Designing a minibinder for a predicted acetyltransferase from Chloroflexota

The binder covers a mostly helical surface of its target, a predicted acetyltransferase from Chloroflexota. A hydrophobic patch of tryptophan, phenylalanine and methionine lies at the centre, bordered by charged side chains, loops and strands.

Target sequence: MSTAFILIPAQTDDAPFLLAVYASTRADELALVDWSAEQKQAFTSMQFDAQSRHYAAYYPEAEYFIIQQGGARIGRLIVERKPKTLLLMDIALLPEYRCQGTGTAILRDLMNEACQTHKTVVLHVESFNPARRLYERLGFRAVSENGIYLEMEWRSEEDRDER

Starting binder sequence: MKLSELLKKKLNEEELKKAIALIEAYLEGFYKESGDPEEKKRKERVKEFAEKLIEERNPRIIKRFLLEVIYPELSPEDIEKLEKIAEEKLK

Computed backbone of the complex, before any changes:
Amino acid sequence: MSTAFILIPAQTDDAPFLLAVYASTRADELALVDWSAEQKQAFTSMQFDAQSRHYAAYYPEAEYFIIQQGGARIGRLIVERKPKTLLLMDIALLPEYRCQGTGTAILRDLMNEACQTHKTVVLHVESFNPARRLYERLGFRAVSENGIYLEMEWRSEEDRDER
Amino acid sequence: MKLSELLKKKLNEEELKKAIALIEAYLEGFYKESGDPEEKKRKERVKEFAEKLIEERNPRIIKRFLLEVIYPELSPEDIEKLEKIAEEKLK
Repeated sequence: MSTAFILIPAQTDDAPFLLAVYASTRADELALVDWSAEQKQAFTSMQFDAQSRHYAAYYPEAEYFIIQQGGARIGRLIVERKPKTLLLMDIALLPEYRCQGTGTAILRDLMNEACQTHKTVVLHVESFNPARRLYERLGFRAVSENGIYLEMEWRSEEDRDER
Repeated sequence: MKLSELLKKKLNEEELKKAIALIEAYLEGFYKESGDPEEKKRKERVKEFAEKLIEERNPRIIKRFLLEVIYPELSPEDIEKLEKIAEEKLK
């Protein structure tokens, strides 16, 4: 079942929203420490900056999108489109929009694009990350490991058969 | 234990000591002052939280910090150096 969404290219002034989405994915971790709200905000801002610097250095063709649904900004999507690969760098929704099938719908939309353009969808996931099971159920397979991250890929059935 | 293997695990007490040693090794060997004011401010923030995490000893947040702040900034050669410094701290 498809859930309606729109991908809007992010602009520089969207950075506060992108940070808010990032920080929301860290909230459960930070609930475990007795830090002030200001310290928690500074910590997640530091982590967001580190991720942004890493992405800029190693993924210069990355495209950043705001995920929009019903006029609301609900999350972010980061992809890098190369001739043979569609790299899913990040997909995250604000808490109130999670677990409603939207994330899976976005993933399937990317997989359809990859099928139509004869590309492999690639992602990197921490080996301990529970999202790994979702990717496996969608047909992603582990193809390599670089010590911290597991590289997973998906190819359409048509492209797999041509191997 | 290599940094990559440590990051794949839920940390027991011994592994937490190793993770903390890696943060300490970073502060000793890889934290360097910068002449650029913005880069200096960024590095001071990283150092502040590294020291806070050593004191807090929360395994999940330490692991996230290693994964998302320290590890991505280091070459494979620097990771090997970091691991050697951390091993010496544990002796």

The 91-residue binder lays its third and fourth helices across target W35, F43 and M46, while its first helix reaches target I148. Every gain, loss or lack of change described here is a computational estimate, as is every structure. Each variant is built on and compared with the reference, the best design so far, beginning with the starting binder.

1. The edit I61→V shortens a helix 4 residue that touches target E29, V33 and F43. Predicted affinity holds about level. Valine keeps target F43 and trades the other two for L30, so a smaller branched side chain appears sufficient.

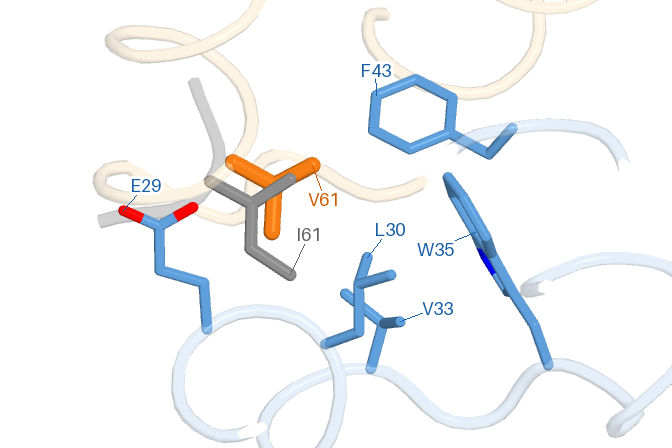
Binder I61→V beside target E29, L30, V33, W35 and F43, with the old side chain gray, the new one orange and target residues blue. The close-ups each come from a single predicted structure, whose polar contacts are dashed; the text goes by what most predictions agree on, which may be fewer bonds.

2. In helix 3, F49→N replaces a ring lying against target W35, A42, F43 and M46. The variant is predicted to bind about as well as the reference. Asparagine retains only target F43 and M46, but new contacts elsewhere, including binder E56 with target W35, may compensate.

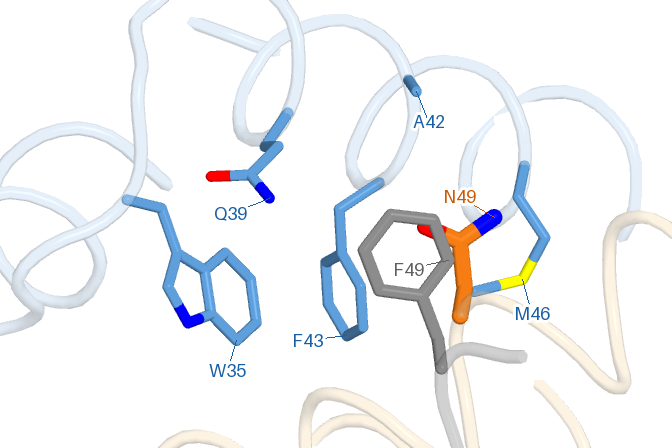
Binder F49→N among target W35, Q39, A42, F43 and M46.

3. This variant pairs I61→V, beside target E29, V33 and F43, with E73→Y, at a helix 4 position that grazes target R53. Predicted affinity falls sharply. Valine touches only target F43, and tyrosine hydrogen-bonds to the backbone of target A50. Since valine alone is neutral, tyrosine is the likelier cause, though its contacts do not show why.

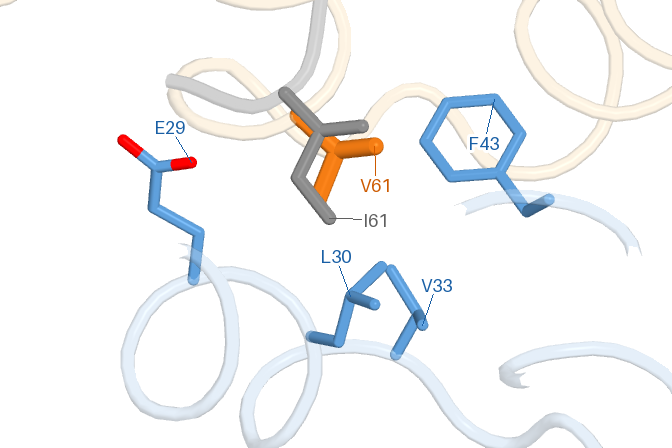
Binder I61→V with target E29, L30, V33 and F43.

4. The edit S4→L changes a helix 1 serine at the fringe of target G147 and I148, while I61→F enlarges the residue facing target E29, V33 and F43. The pair is predicted to bind far worse. Leucine finds no lasting partner, phenylalanine adds target L30 and W35, and binder N58 loses target V33. The ring may crowd this site, but neither edit is tested alone.

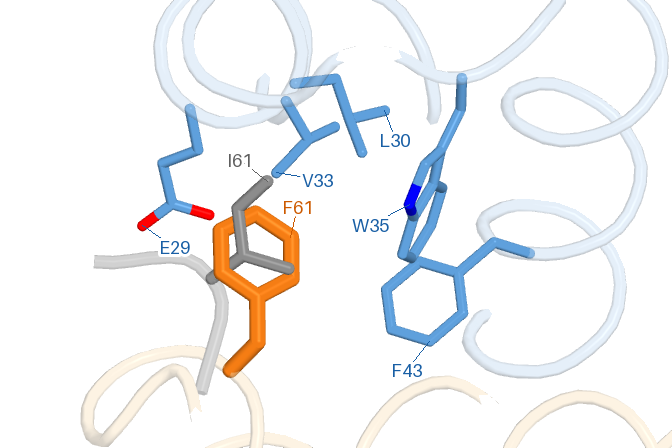
Binder I61→F with target E29, L30, V33, W35 and F43.

5. In helix 3, R42→N removes an arginine lying against the similarly charged target R53, and V46→A trims a contact with target M46. Predicted affinity falls. Alanine still reaches target M46, but asparagine only skims the surface, and binder E39 loses its salt bridge to target R53. These losses may outweigh any relief from repulsion.

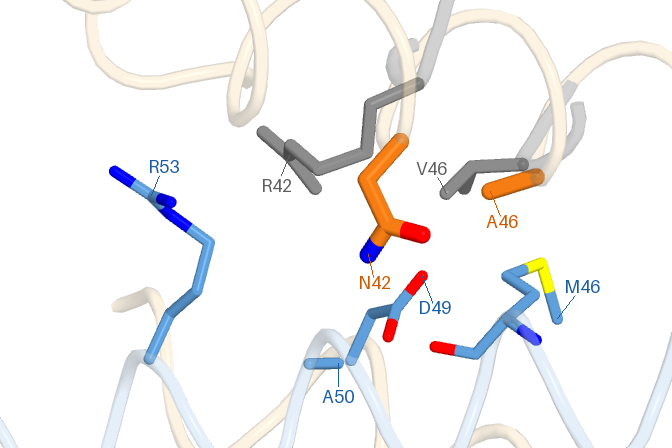
Binder R42→N and V46→A opposite target M46, D49, A50 and R53.

6. The edit R45→K changes a helix 3 residue resting on target M46. Predicted affinity is essentially unchanged. Lysine only brushes target A42 and M46, suggesting that the original contact contributes little.

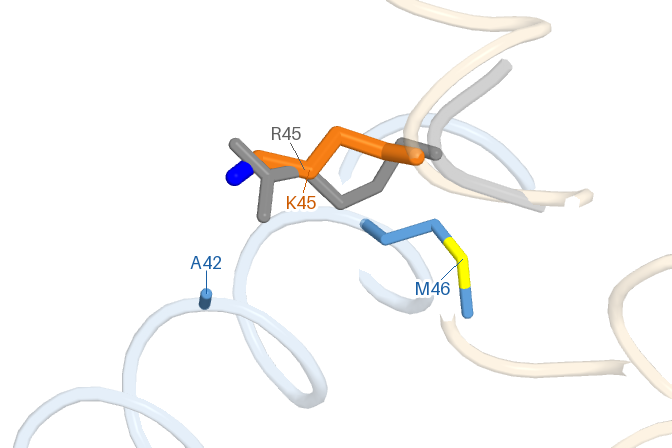
Binder R45→K near target A42 and M46.

7. Here R42→F replaces the arginine beside target R53, and R64→N replaces one in helix 4 that sits against target R26 and forms salt bridges with target E29 and E126. Predicted affinity rises, and this variant becomes the reference. Phenylalanine covers target D49, A50 and R53, while asparagine touches target E29 without either bridge. Better packing or less repulsion could explain the gain, which cannot be assigned to one edit.

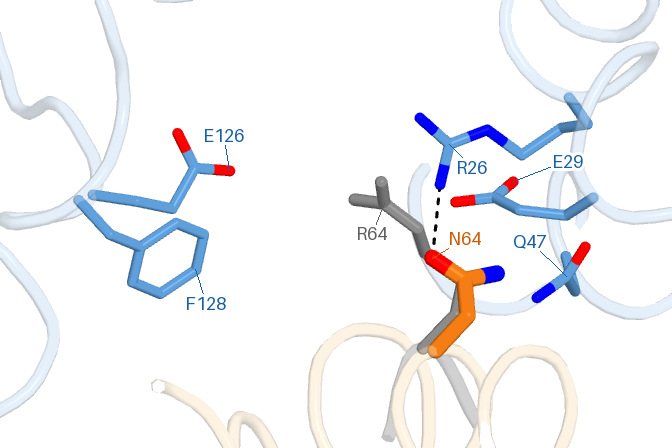
Binder R64→N with target R26, E29, Q47, E126 and F128.

8. The edit R45→W replaces an arginine that now touches target M46 and pairs with target D49, and N64→Y replaces the asparagine beside target E29. This variant is predicted to bind much worse. Both rings reach target F43, and tyrosine hydrogen-bonds to target R26 and Q47. However, binder E39 loses its bridge to target R53, and binder N58 loses its hold on target L32 and V33. The added bulk may shift how the binder sits.

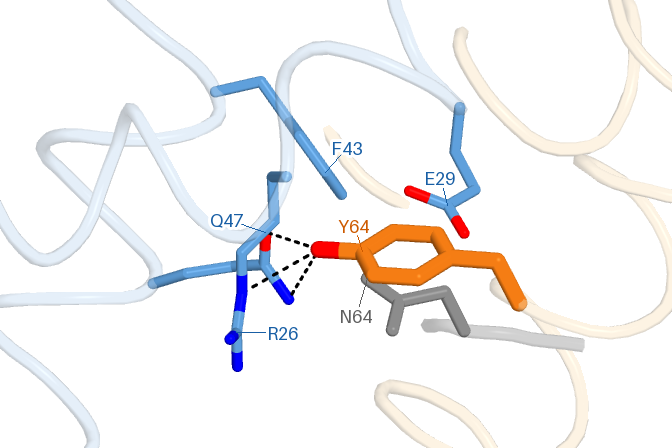
Binder N64→Y with target R26, E29, F43 and Q47.

9. In the loop between helices 3 and 4, N58→Q lengthens a residue that touches target V33 and hydrogen-bonds to the backbone of target L32. The variant is predicted to bind better and becomes the reference. Glutamine gives up that bond but lies against both residues, while binder I61 exchanges target E29 for W35. The extra methylene may improve the fit along this hydrophobic edge.

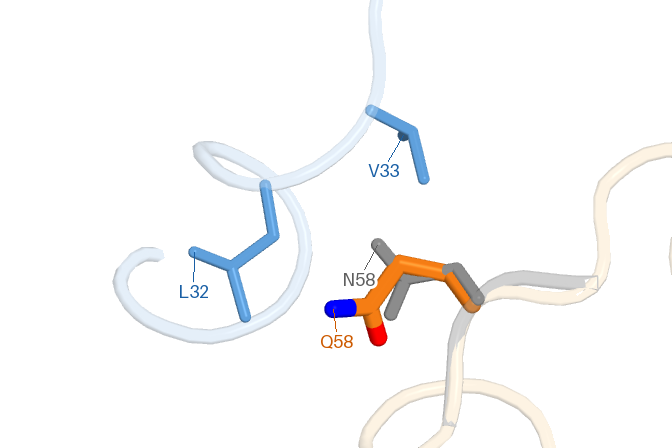
Binder N58→Q beside target L32 and V33.

10. The edit I85→L alters a helix 5 residue with no sustained target contact. Predicted affinity stays about the same. Leucine also remains off the interface, and the binder's fold probably tolerates so similar a side chain.

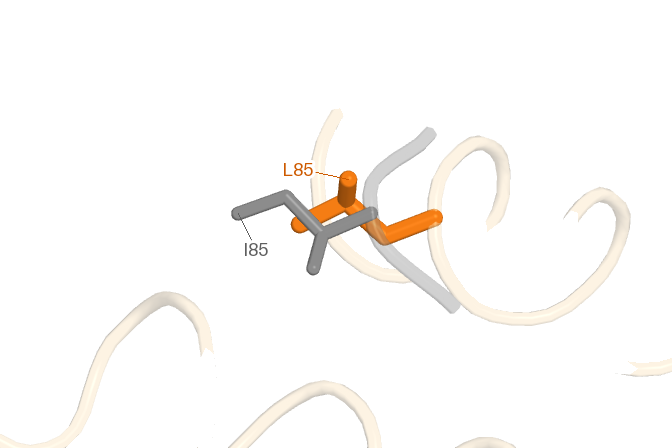
Binder I85→L, with no target residue near enough to draw.

11. In helix 4, R60→E reverses a charge next to target E29 and L32, while N64→R restores arginine where asparagine now hydrogen-bonds to target R26 and E29. Predicted affinity rises, and both edits enter the reference. Glutamate touches only target L32, and arginine regains its bridges to target E29 and E126, despite the nearby positive charge of target R26. Those bridges may help, and binder E60 could steady R64 one turn away, but the two contributions are not separated.

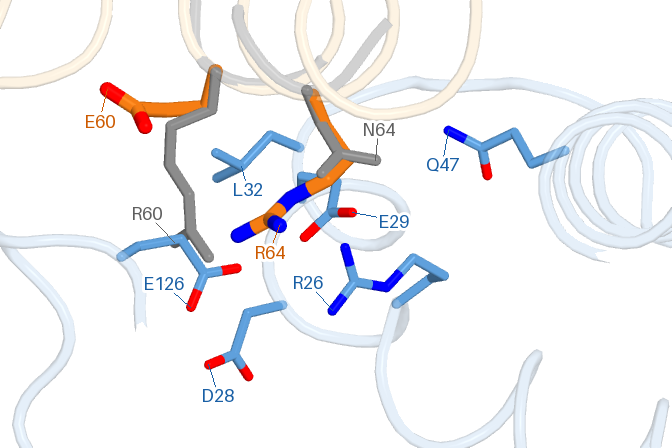
Binder R60→E and N64→R with target R26, D28, E29, L32, Q47 and E126.

12. Also in helix 4, F65→Y alters a ring against target F43 and M46, and E68→P removes a hydrogen bond to target Y22 and a salt bridge to target R26. Predicted affinity falls steeply. Tyrosine keeps target F43 but leaves M46 for R26 and Q47, and proline makes no lasting contact. Lost polar bonds, a helix distorted by proline or a poorly accommodated hydroxyl could each contribute.

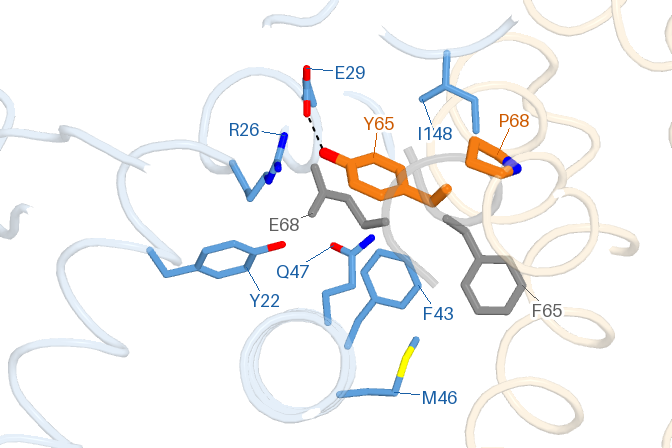
Binder F65→Y and E68→P with target residues including Y22, R26, F43, M46 and Q47.

13. The edit R45→S shortens the residue meeting target M46 and D49, and I61→V shortens the one meeting target E29, V33, W35 and F43. There is little change in predicted affinity. Valine contacts target E29, L30 and F43. Serine keeps target M46 but loses the salt bridge to target D49, which therefore seems dispensable.

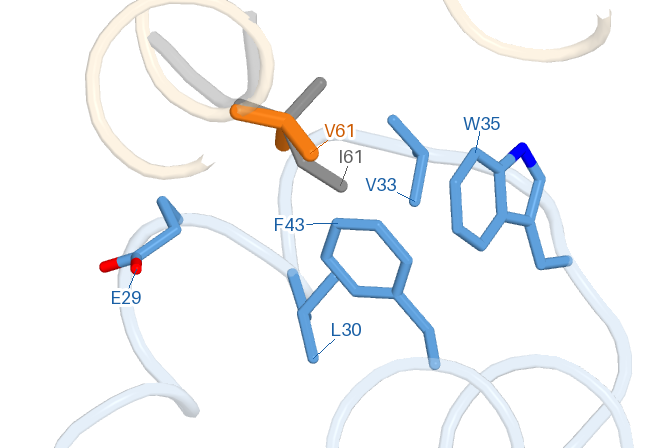
Binder I61→V near target E29, L30, V33, W35 and F43.

14. This variant combines R45→K, beside target M46 and D49, with E56→R, replacing a helix 3 glutamate that touches target V33 and hydrogen-bonds to target W35. It is predicted to bind far worse. Both new side chains make only glancing contact, and binder K52 and L53 lose target W35 and F43, respectively. Because position 45 tolerates lysine and serine in earlier variants, E56→R is the likelier cause, perhaps because arginine cannot accept a hydrogen bond from the tryptophan.

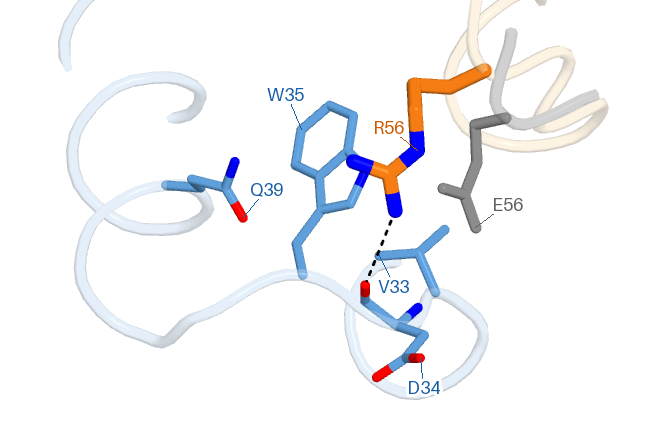
Binder E56→R with target V33, D34, W35 and Q39.

15. The edit E33→P changes a binder loop residue with no persistent target partner, alongside I61→V opposite target E29, V33, W35 and F43. Predicted affinity remains roughly level. Proline stays off the interface, and valine again meets target E29, L30 and F43. Binder F49 loses target W35 and binder R64 loses its bridge to target E29, apparently at little net cost.

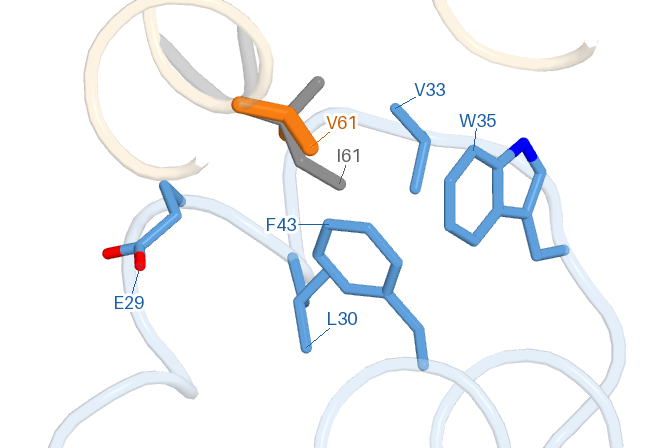
Binder I61→V among target E29, L30, V33, W35 and F43.

The best design is variant 11, which is predicted to bind far better than the start and has a confidently modelled interface. It carries R42→F, N58→Q and R60→E, with position 64 back to its original arginine.

Final binder sequence: MKLSELLKKKLNEEELKKAIALIEAYLEGFYKESGDPEEKKFKERVKEFAEKLIEERQPEIIKRFLLEVIYPELSPEDIEKLEKIAEEKLK

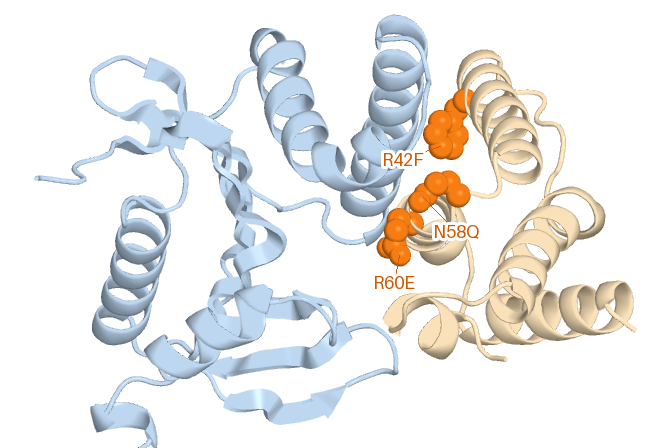
The final complex, with the target pale blue, the binder pale orange and side chains that differ from the start as orange spheres.

The predictions favor hydrophobic coverage of target W35, F43 and M46, supplied by binder F49, L53, I61 and F65, although position 49 tolerates asparagine. Binder position 61 suits a branched aliphatic side chain, either isoleucine or valine. At the edges, they favor binder Q58 against target L32 and V33, the only gain traced to a single edit. Binder F42 beside target R53, and binder E60 with R64 near target E29, are supported only as parts of paired edits.

The best models also keep polar links from binder E39 to target R53, from binder E56 to target W35, and from binder E68 to target Y22 and R26. Binder position 45 accepts lysine or serine. The predictions appear to disfavor arginine at binder position 56 and tyrosine at 73. They also argue against shrinking positions 42 and 46 together, placing large rings at both 45 and 64, combining S4→L with I61→F, or combining F65→Y with E68→P. On this surface, extra contacts from a bulkier side chain do not by themselves mean better predicted binding.